Antibody swaps against ribosomal protein L30

The binder covers a surface of helices, loops and some strand on 50S ribosomal protein L30 from Gemmatimonadota, where arginines and histidines lie beside a nonpolar patch. The binder is an antibody Fv with a heavy chain (HC) and a light chain (LC). Every structure and outcome here is computed, and none rests on a binding measurement.

Target: MARNPVVGRQGPGHRAATIPAESEAKTLDVRQTRSSIGHPDTMRRTLRALGIRHHQQTVRVTNTESIRGMLYKVRHLIEVTPA

Starting design: VH: QVQLKESGPGILQPSQTLSLTCSFSGFSDSDLKEGPSWIRQPSGKGLEWLAHIYVTDRESYNPSLKSRLKISKDTSNNQVFLKITSVDTADTATYYCVQGGMQYWGQGTSVTVSS VL: DIVLTQSPGSLAVSLGQRATISCRASESVDYDGVNWLHWYQQKPGQPPKLLIYRASNRASGIPDRFSGSGSRTDFTLTINPVEADDVATYYCQQDVDDPDTFGAGTKLEIK

Folding the sequences together gives this model.
């Protein structure tokens, strides 16, 4: 059985999110921009734990080390901007 | 083995503040990241979601009750709390603490607001 | 708020027969290809117990005579065959959007 290919992941408009350093922003806006279909359930659980329950929802989080770890886990499904 | 236990005052009078405590243990980190919720159920009636607190410390409330609710947590003691201000007889119910996205429920604590 | 309407409010079913319980959502509970609609069983004096999560997945320890189906706004819990131990109230619940909401419940009795 073929694995789900990572199509467009390396394309210009389809990169993993860059998570600003704490020195660049104390607070971040996080939005899910890609579907979690075909991804492990742990990534869906991480999105929900961050407070993102549906596509295009933006949540504001504090740029702590713990939160950065969670964002890193789902970096290919989200967009992160300084808030 | 996971454990959830609610505790509360049992009986209150109207206008008082209801304070509830949920103590928990044995949960995996992934279940704890879901964050806890409070649900209530008046005797013989349906279930009503009250509040949730996220791992990010954001709080979410039932909008019809939001002005009277406060959820909080004490991570070092594995506890989560709910306060409901200005209670009346309509707040009489069994109150449940839940974890793991409502997979795990406590036994509930009965609260009666007597007039 | 997403309103969940369960039907019927109660039903009586003979042992060994099929019970069918409906839950209709006022808005789609489909997000990202997943239907965030769950089913619980509650017996008197006990907390609710999760039966089915995300429309069709049995929770751990739930026998396969319990099944869930449906998508978007229309969902069904099926119990086949019904056993005496199934006398309870059944609730659907959604967590696709805040606030989390429950249906009003369906009481199942053995006739």

Numbering is sequential along each chain and follows no antibody scheme. Binder residues are marked HC or LC; unmarked residues belong to the target. Each variant is built on and compared with the working design, the best so far.

1. LC Tyr31 hydrogen-bonds to target Gln32 and the backbone of His54 and His55, and lies against Arg53, His54 and His55. LC Asp95 forms a salt bridge with Arg48 and bonds through its own backbone to Arg48 and Arg53, while LC Asp100 pairs with Arg53. Does swapping LC Tyr31 to Asn, Asp95 to Arg and Asp100 to Tyr affect binding? Result: It seems to, as predicted binding weakens greatly. The variant has no reliable pose, so its contacts are unknown. Removing acids and adding a positive charge beside target arginines is probably costly, though no single swap can be blamed.

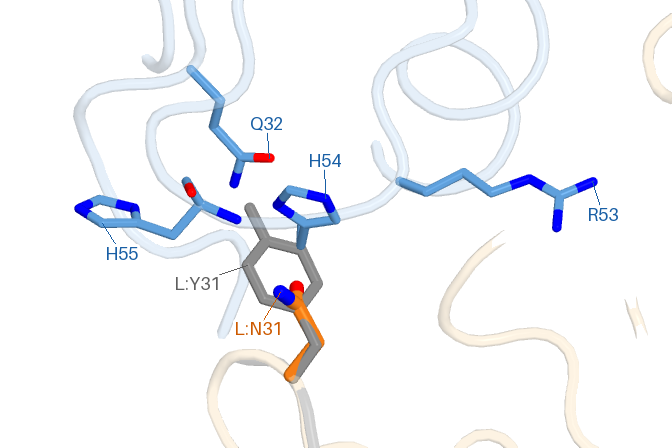
LC Tyr31 to Asn, laid onto the earlier pose near target Gln32, Arg53, His54 and His55, with the old side chain gray, the new one orange and target residues blue. The close-ups each come from a single predicted structure, whose polar contacts are dashed; some don't hold up in repeat predictions, and the text doesn't count them.

2. HC Tyr54, in CDR-H2, rests on target Gly51. After swapping HC Tyr54 to Arg, does binding go down? Result: Yes, it is predicted to fall sharply, and the binder cannot be placed with confidence. Glycine leaves backbone exposed for a flat ring to cover. Arginine probably covers it poorly and brings positive charge near Arg48 and Arg53.

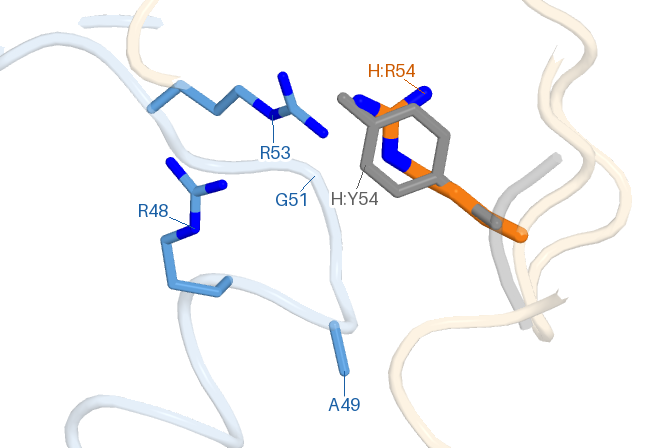
HC Tyr54 to Arg, with target Arg48, Ala49, Gly51 and Arg53.

3. HC Val55 sits against target Ala49 and Met70. Is a colleague right to think that HC Val55 to Asn binds more poorly than the working design? Result: Yes, by prediction it does. The pose is uncertain, but a polar amide would likely give up favorable water contacts for nonpolar neighbors that offer little in return.

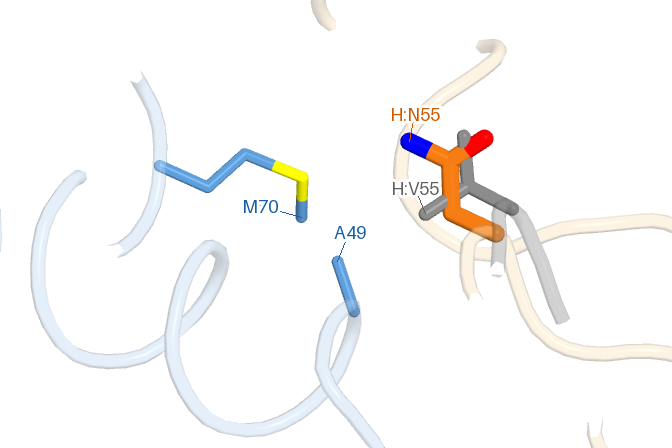
HC Val55 to Asn, with target Ala49 and Met70.

4. LC Tyr31, in CDR-L1, bonds to target Gln32 and lies along the loop from Arg53 to His55. What would you anticipate from LC Tyr31 to Leu alone? Result: A large predicted decline, with no dependable pose. Leucine is hydrophobic but lacks both the flat ring and the hydroxyl, and this variant cannot tell which loss matters more.

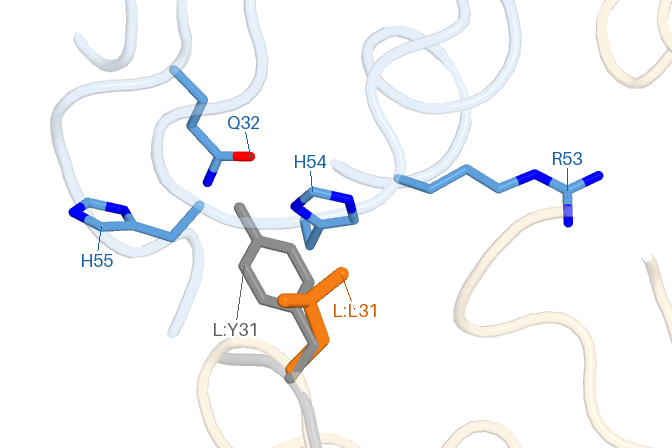
LC Tyr31 to Leu, laid onto the earlier pose near target Gln32, Arg53, His54 and His55.

5. LC Asp32 nestles against target Ser35 and Ser36, hydrogen-bonding to them, to the Ser36 backbone and to Gln32. Would LC Asp32 to Gln lose grip on the target? Result: Yes, the modelled grip loosens, and the pose is unresolved. A short carboxylate suits a cluster of hydrogen-bond donors; longer, neutral glutamine probably fits it less well.

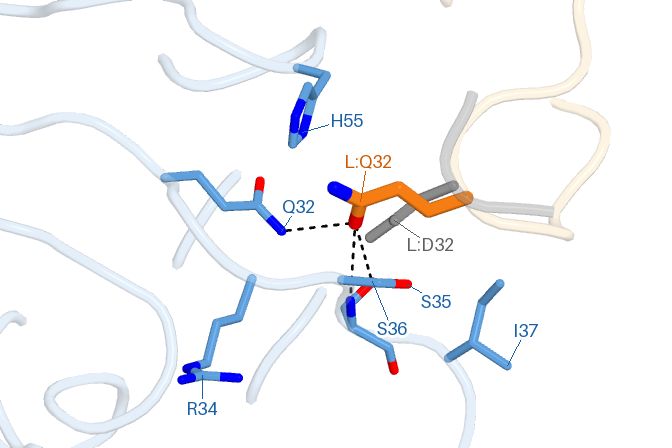
LC Asp32 to Gln, with target Gln32, Ser35, Ser36 and His55.

6. HC Thr56 touches target Leu50, Val61 and Ile67, LC Tyr31 covers the histidine loop, and LC Asp95 holds Arg48 and Arg53. Is there any benefit from HC Thr56 to Ala with LC Tyr31 to Ile and LC Asp95 to Gly? Result: None; the set is a large predicted liability and yields no trustworthy pose. It removes nonpolar bulk, an aromatic ring and an acid together, and any of these could contribute.

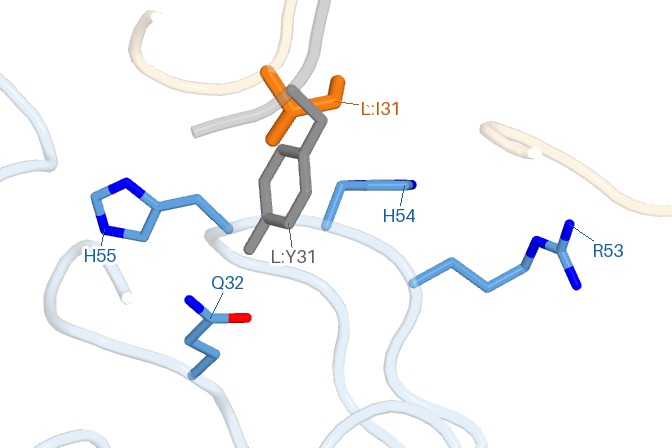
LC Tyr31 to Ile, with target Gln32, Arg53, His54 and His55.

7. LC Asp97, in CDR-L3, only grazes target Arg53 and His54. Does LC Asp97 to His affect binding? Result: It seems to, as predicted binding improves. LC His97 lies against target His54 and hydrogen-bonds to it. The ring apparently supplies a close fit that the acid lacked, so negative charge is not best everywhere on this basic surface. The variant becomes the working design.

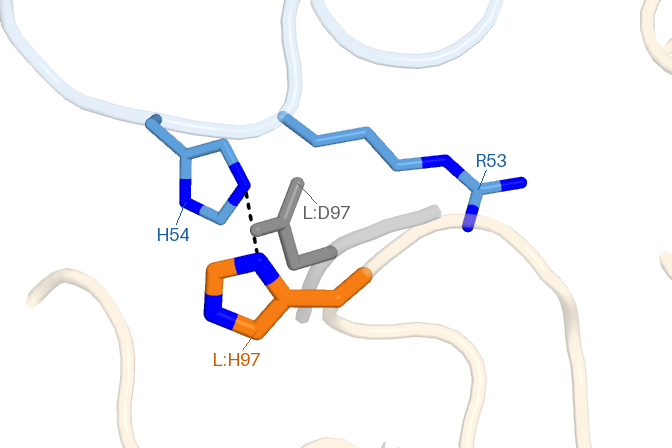
LC Asp97 to His, with target Arg53 and His54.

8. HC Ser30 brushes target Arg45, LC Tyr31 covers and bonds to the histidine loop and reaches Gln32, and LC Asp98 pairs with Arg53. After HC Ser30 to Glu, LC Tyr31 to Phe and LC Asp98 to Glu, does binding go down? Result: No, it is predicted to go up. LC Glu98 keeps the salt bridge and now also lies along Arg53, while HC Glu30 still only brushes Arg45. LC Phe31 keeps the packing without the hydrogen bonds, which suggests that the ring is what leucine lacked. Credit cannot be divided, and all three swaps are carried forward.

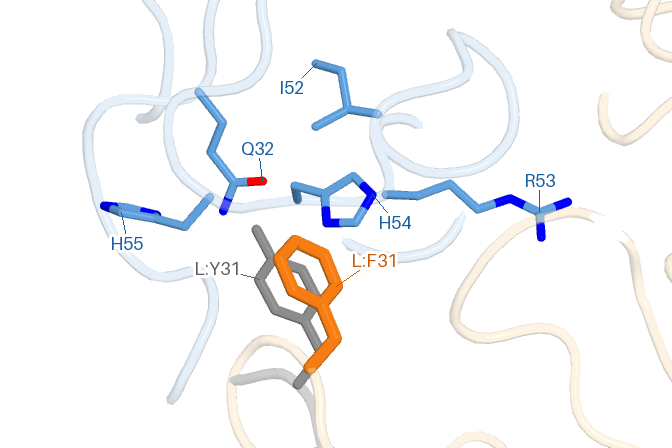
LC Tyr31 to Phe, with target Gln32, Ile52, Arg53, His54 and His55.

9. HC Gly101, in CDR-H3, makes no lasting target contact, and framework residue LC Trp36 lies against target Arg44 and Arg48. Is it true that HC Gly101 to Tyr with LC Trp36 to Tyr binds more poorly than the working design? Result: No, predicted binding is comparable. HC Tyr101 skims Arg45 and Arg48, LC Tyr36 keeps Arg48 but loses Arg44, and LC Asp32 gains a hydrogen bond to His55. Small gains and losses may cancel. Neither swap is kept.

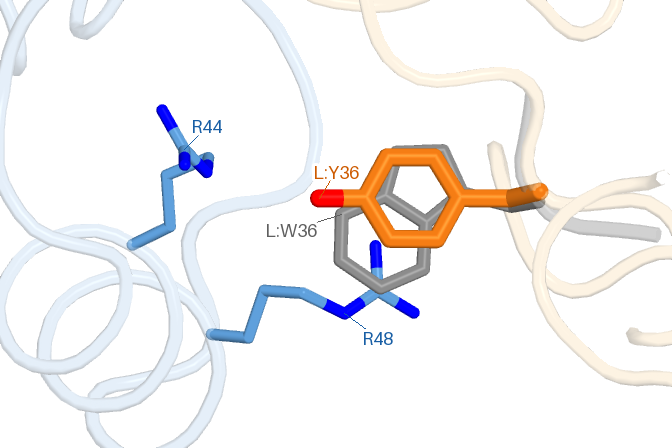
LC Trp36 to Tyr, with target Arg44 and Arg48.

10. In the working design, HC Lys33 bonds to target Thr46 and touches Ala49 and Met70, but sits near the like charge of Lys73. HC Glu34 forms a salt bridge with Arg45. What would you anticipate from HC Lys33 to Tyr with HC Glu34 to Gln? Result: A predicted improvement. HC Tyr33 rests on Met70, and HC Gln34 lies against Arg45 and bonds to its backbone. Relief of repulsion and the new fit may outweigh the lost salt bridge, though neither swap is tested alone. Both join the working design.

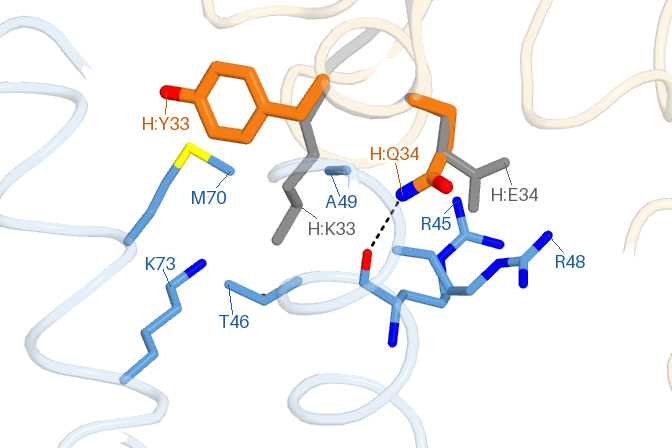
HC Lys33 to Tyr and Glu34 to Gln, with target Arg45, Thr46, Ala49, Met70 and Lys73.

11. HC Gly101 still has no steady partner, and LC Trp36 still covers target Arg44 and Arg48. Would HC Gly101 to Tyr with LC Trp36 to Tyr lose grip on this updated background? Result: Yes, the computed grip loosens. HC Tyr101 hardly reaches Arg45, LC Tyr36 loses Arg44, and LC Asp32 again bonds to His55. This time HC Glu30 loses its packing on Arg45, HC Asp31 its salt bridge there, and HC Tyr33 its contact with Met70. The pair seems to disturb the revised CDR-H1, so a swap's effect can depend on its neighbors.

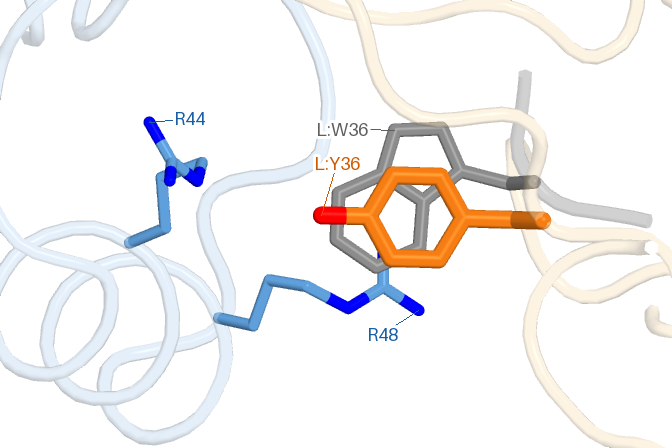
LC Trp36 to Tyr, with target Arg44 and Arg48.

12. HC Gly101 has no side chain to offer the target. Is there any benefit from HC Gly101 to Tyr alone? Result: None; it is a predicted liability. The tyrosine lies against target Arg45 and Arg48 and bonds to the Arg45 backbone, but HC Asp31 loses its salt bridge with Arg45. The ring may compete with CDR-H1 for that arginine, costing more than it adds.

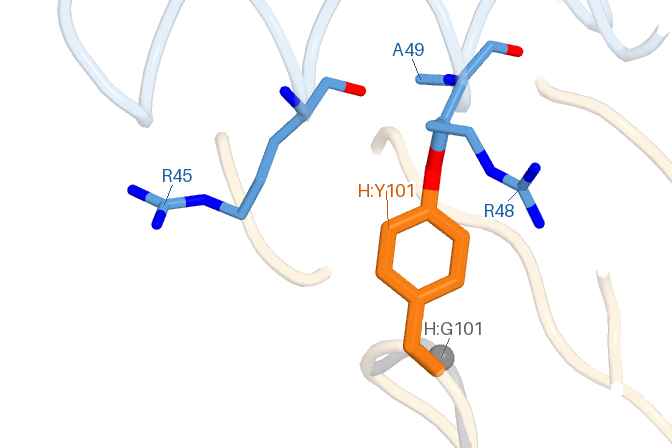
HC Gly101 to Tyr, with target Arg45, Arg48 and Ala49.

13. HC Met102 and HC Gln103 have no steady contact with the target. Does swapping HC Met102 to Glu and Gln103 to Asp affect binding? Result: It seems to, as predicted binding weakens greatly. Neither acid engages the target, so contacts do not explain the loss. Adjacent charges might unsettle CDR-H3 or the pairing of the chains.

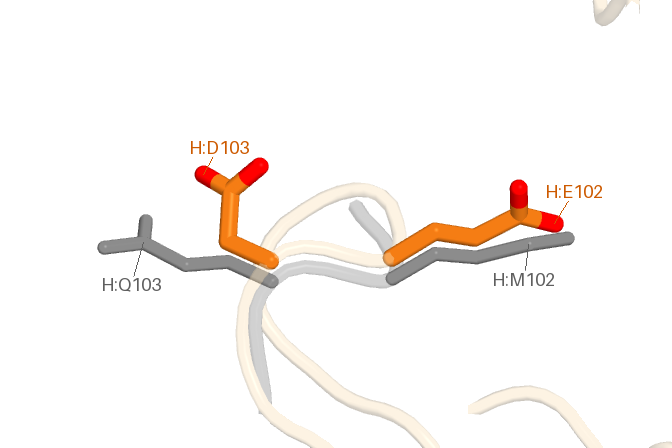
HC Met102 to Glu and Gln103 to Asp, with no target residue close enough to be drawn.

14. Neither HC Gly35 nor HC Gly101 holds a target residue. After HC Gly35 to Asp with HC Gly101 to Tyr, does binding go down? Result: Yes, steeply in the prediction. HC Asp35 just reaches target Ala49, HC Tyr101 engages Arg45 and Arg48, and HC Tyr33 picks up Thr46, Ala49 and Lys73. However, HC Glu30 loses its hold on Arg45 and HC Gln34 its backbone bond there. The drop exceeds that for the tyrosine alone, suggesting that the aspartate further displaces CDR-H1.

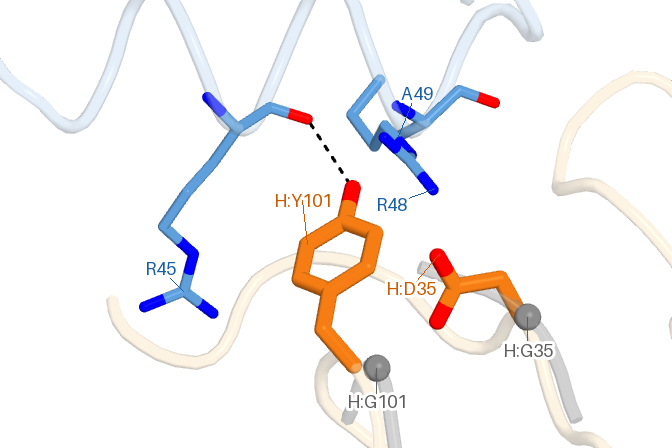
HC Gly35 to Asp and Gly101 to Tyr, with target Arg45, Arg48 and Ala49.

15. LC Phe31 covers target Ile52 through His55, while LC His97 lies on His54 and bonds to it and to the Arg53 backbone. Is a colleague right that LC Phe31 to Tyr with LC His97 to Asn binds more poorly? Result: No, predicted binding is about level. LC Tyr31 loses Ile52 but bonds to Gln32 and the His54 backbone. LC Asn97 only skims Arg53 and His54, and HC Arg58 loses its bond to the Gly51 backbone. The restored hydrogen bonds may offset these losses. The working design stays unchanged.

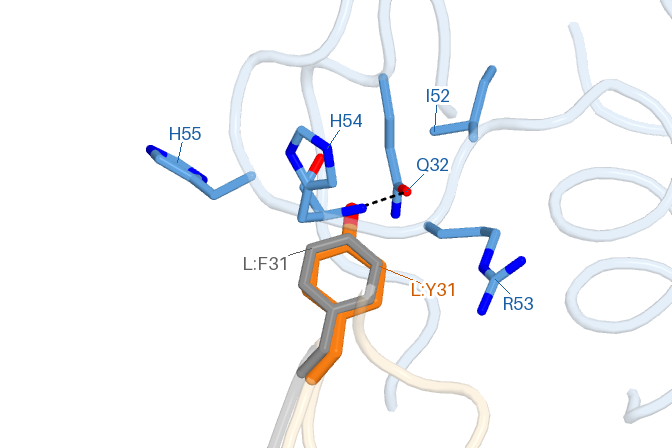
LC Phe31 to Tyr, with target Gln32, Ile52, Arg53, His54 and His55.

The best design overall is variant 10, which carries HC Glu30, Tyr33 and Gln34 with LC Phe31, His97 and Glu98. It is predicted to bind far better than the starting design, with a confidently modelled interface.

Final design: VH: QVQLKESGPGILQPSQTLSLTCSFSGFSDEDLYQGPSWIRQPSGKGLEWLAHIYVTDRESYNPSLKSRLKISKDTSNNQVFLKITSVDTADTATYYCVQGGMQYWGQGTSVTVSS VL: DIVLTQSPGSLAVSLGQRATISCRASESVDFDGVNWLHWYQQKPGQPPKLLIYRASNRASGIPDRFSGSGSRTDFTLTINPVEADDVATYYCQQDVHEPDTFGAGTKLEIK

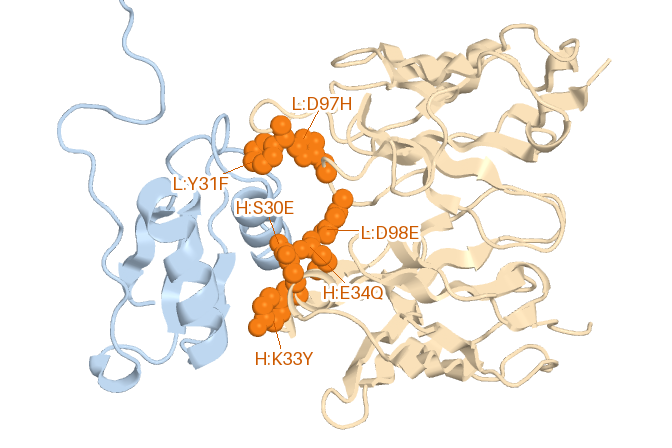
The whole final complex, with the target pale blue, the binder pale orange and side chains that differ from the start as orange spheres.

On the light chain, the predictions favor an aromatic ring, Phe or Tyr, at LC 31 against the target's histidine loop, histidine at LC 97 against His54, and a short acid at LC 32 beside Ser35 and Ser36. The best design also places acids at LC 95, 98 and 100 against Arg48 and Arg53, LC Trp36 over Arg44 and Arg48, and LC Arg54 opposite Asp41, though none of these is tested alone.

On the heavy chain, they favor tyrosine at HC 54 over Gly51 and nonpolar contact from HC Val55 to Met70, with HC Thr56 beside Leu50 and Val61. HC Tyr33 and Gln34 are favored as a pair, the glutamine joining HC Glu30 and Asp31 around Arg45.

The predictions argue against nonaromatic residues at LC 31, glutamine at LC 32, arginine at HC 54, an amide at HC 55 and paired acids at HC 102 and 103. They also favor keeping glycine at HC 35 and 101, where added side chains appear to disturb the hold on Arg45.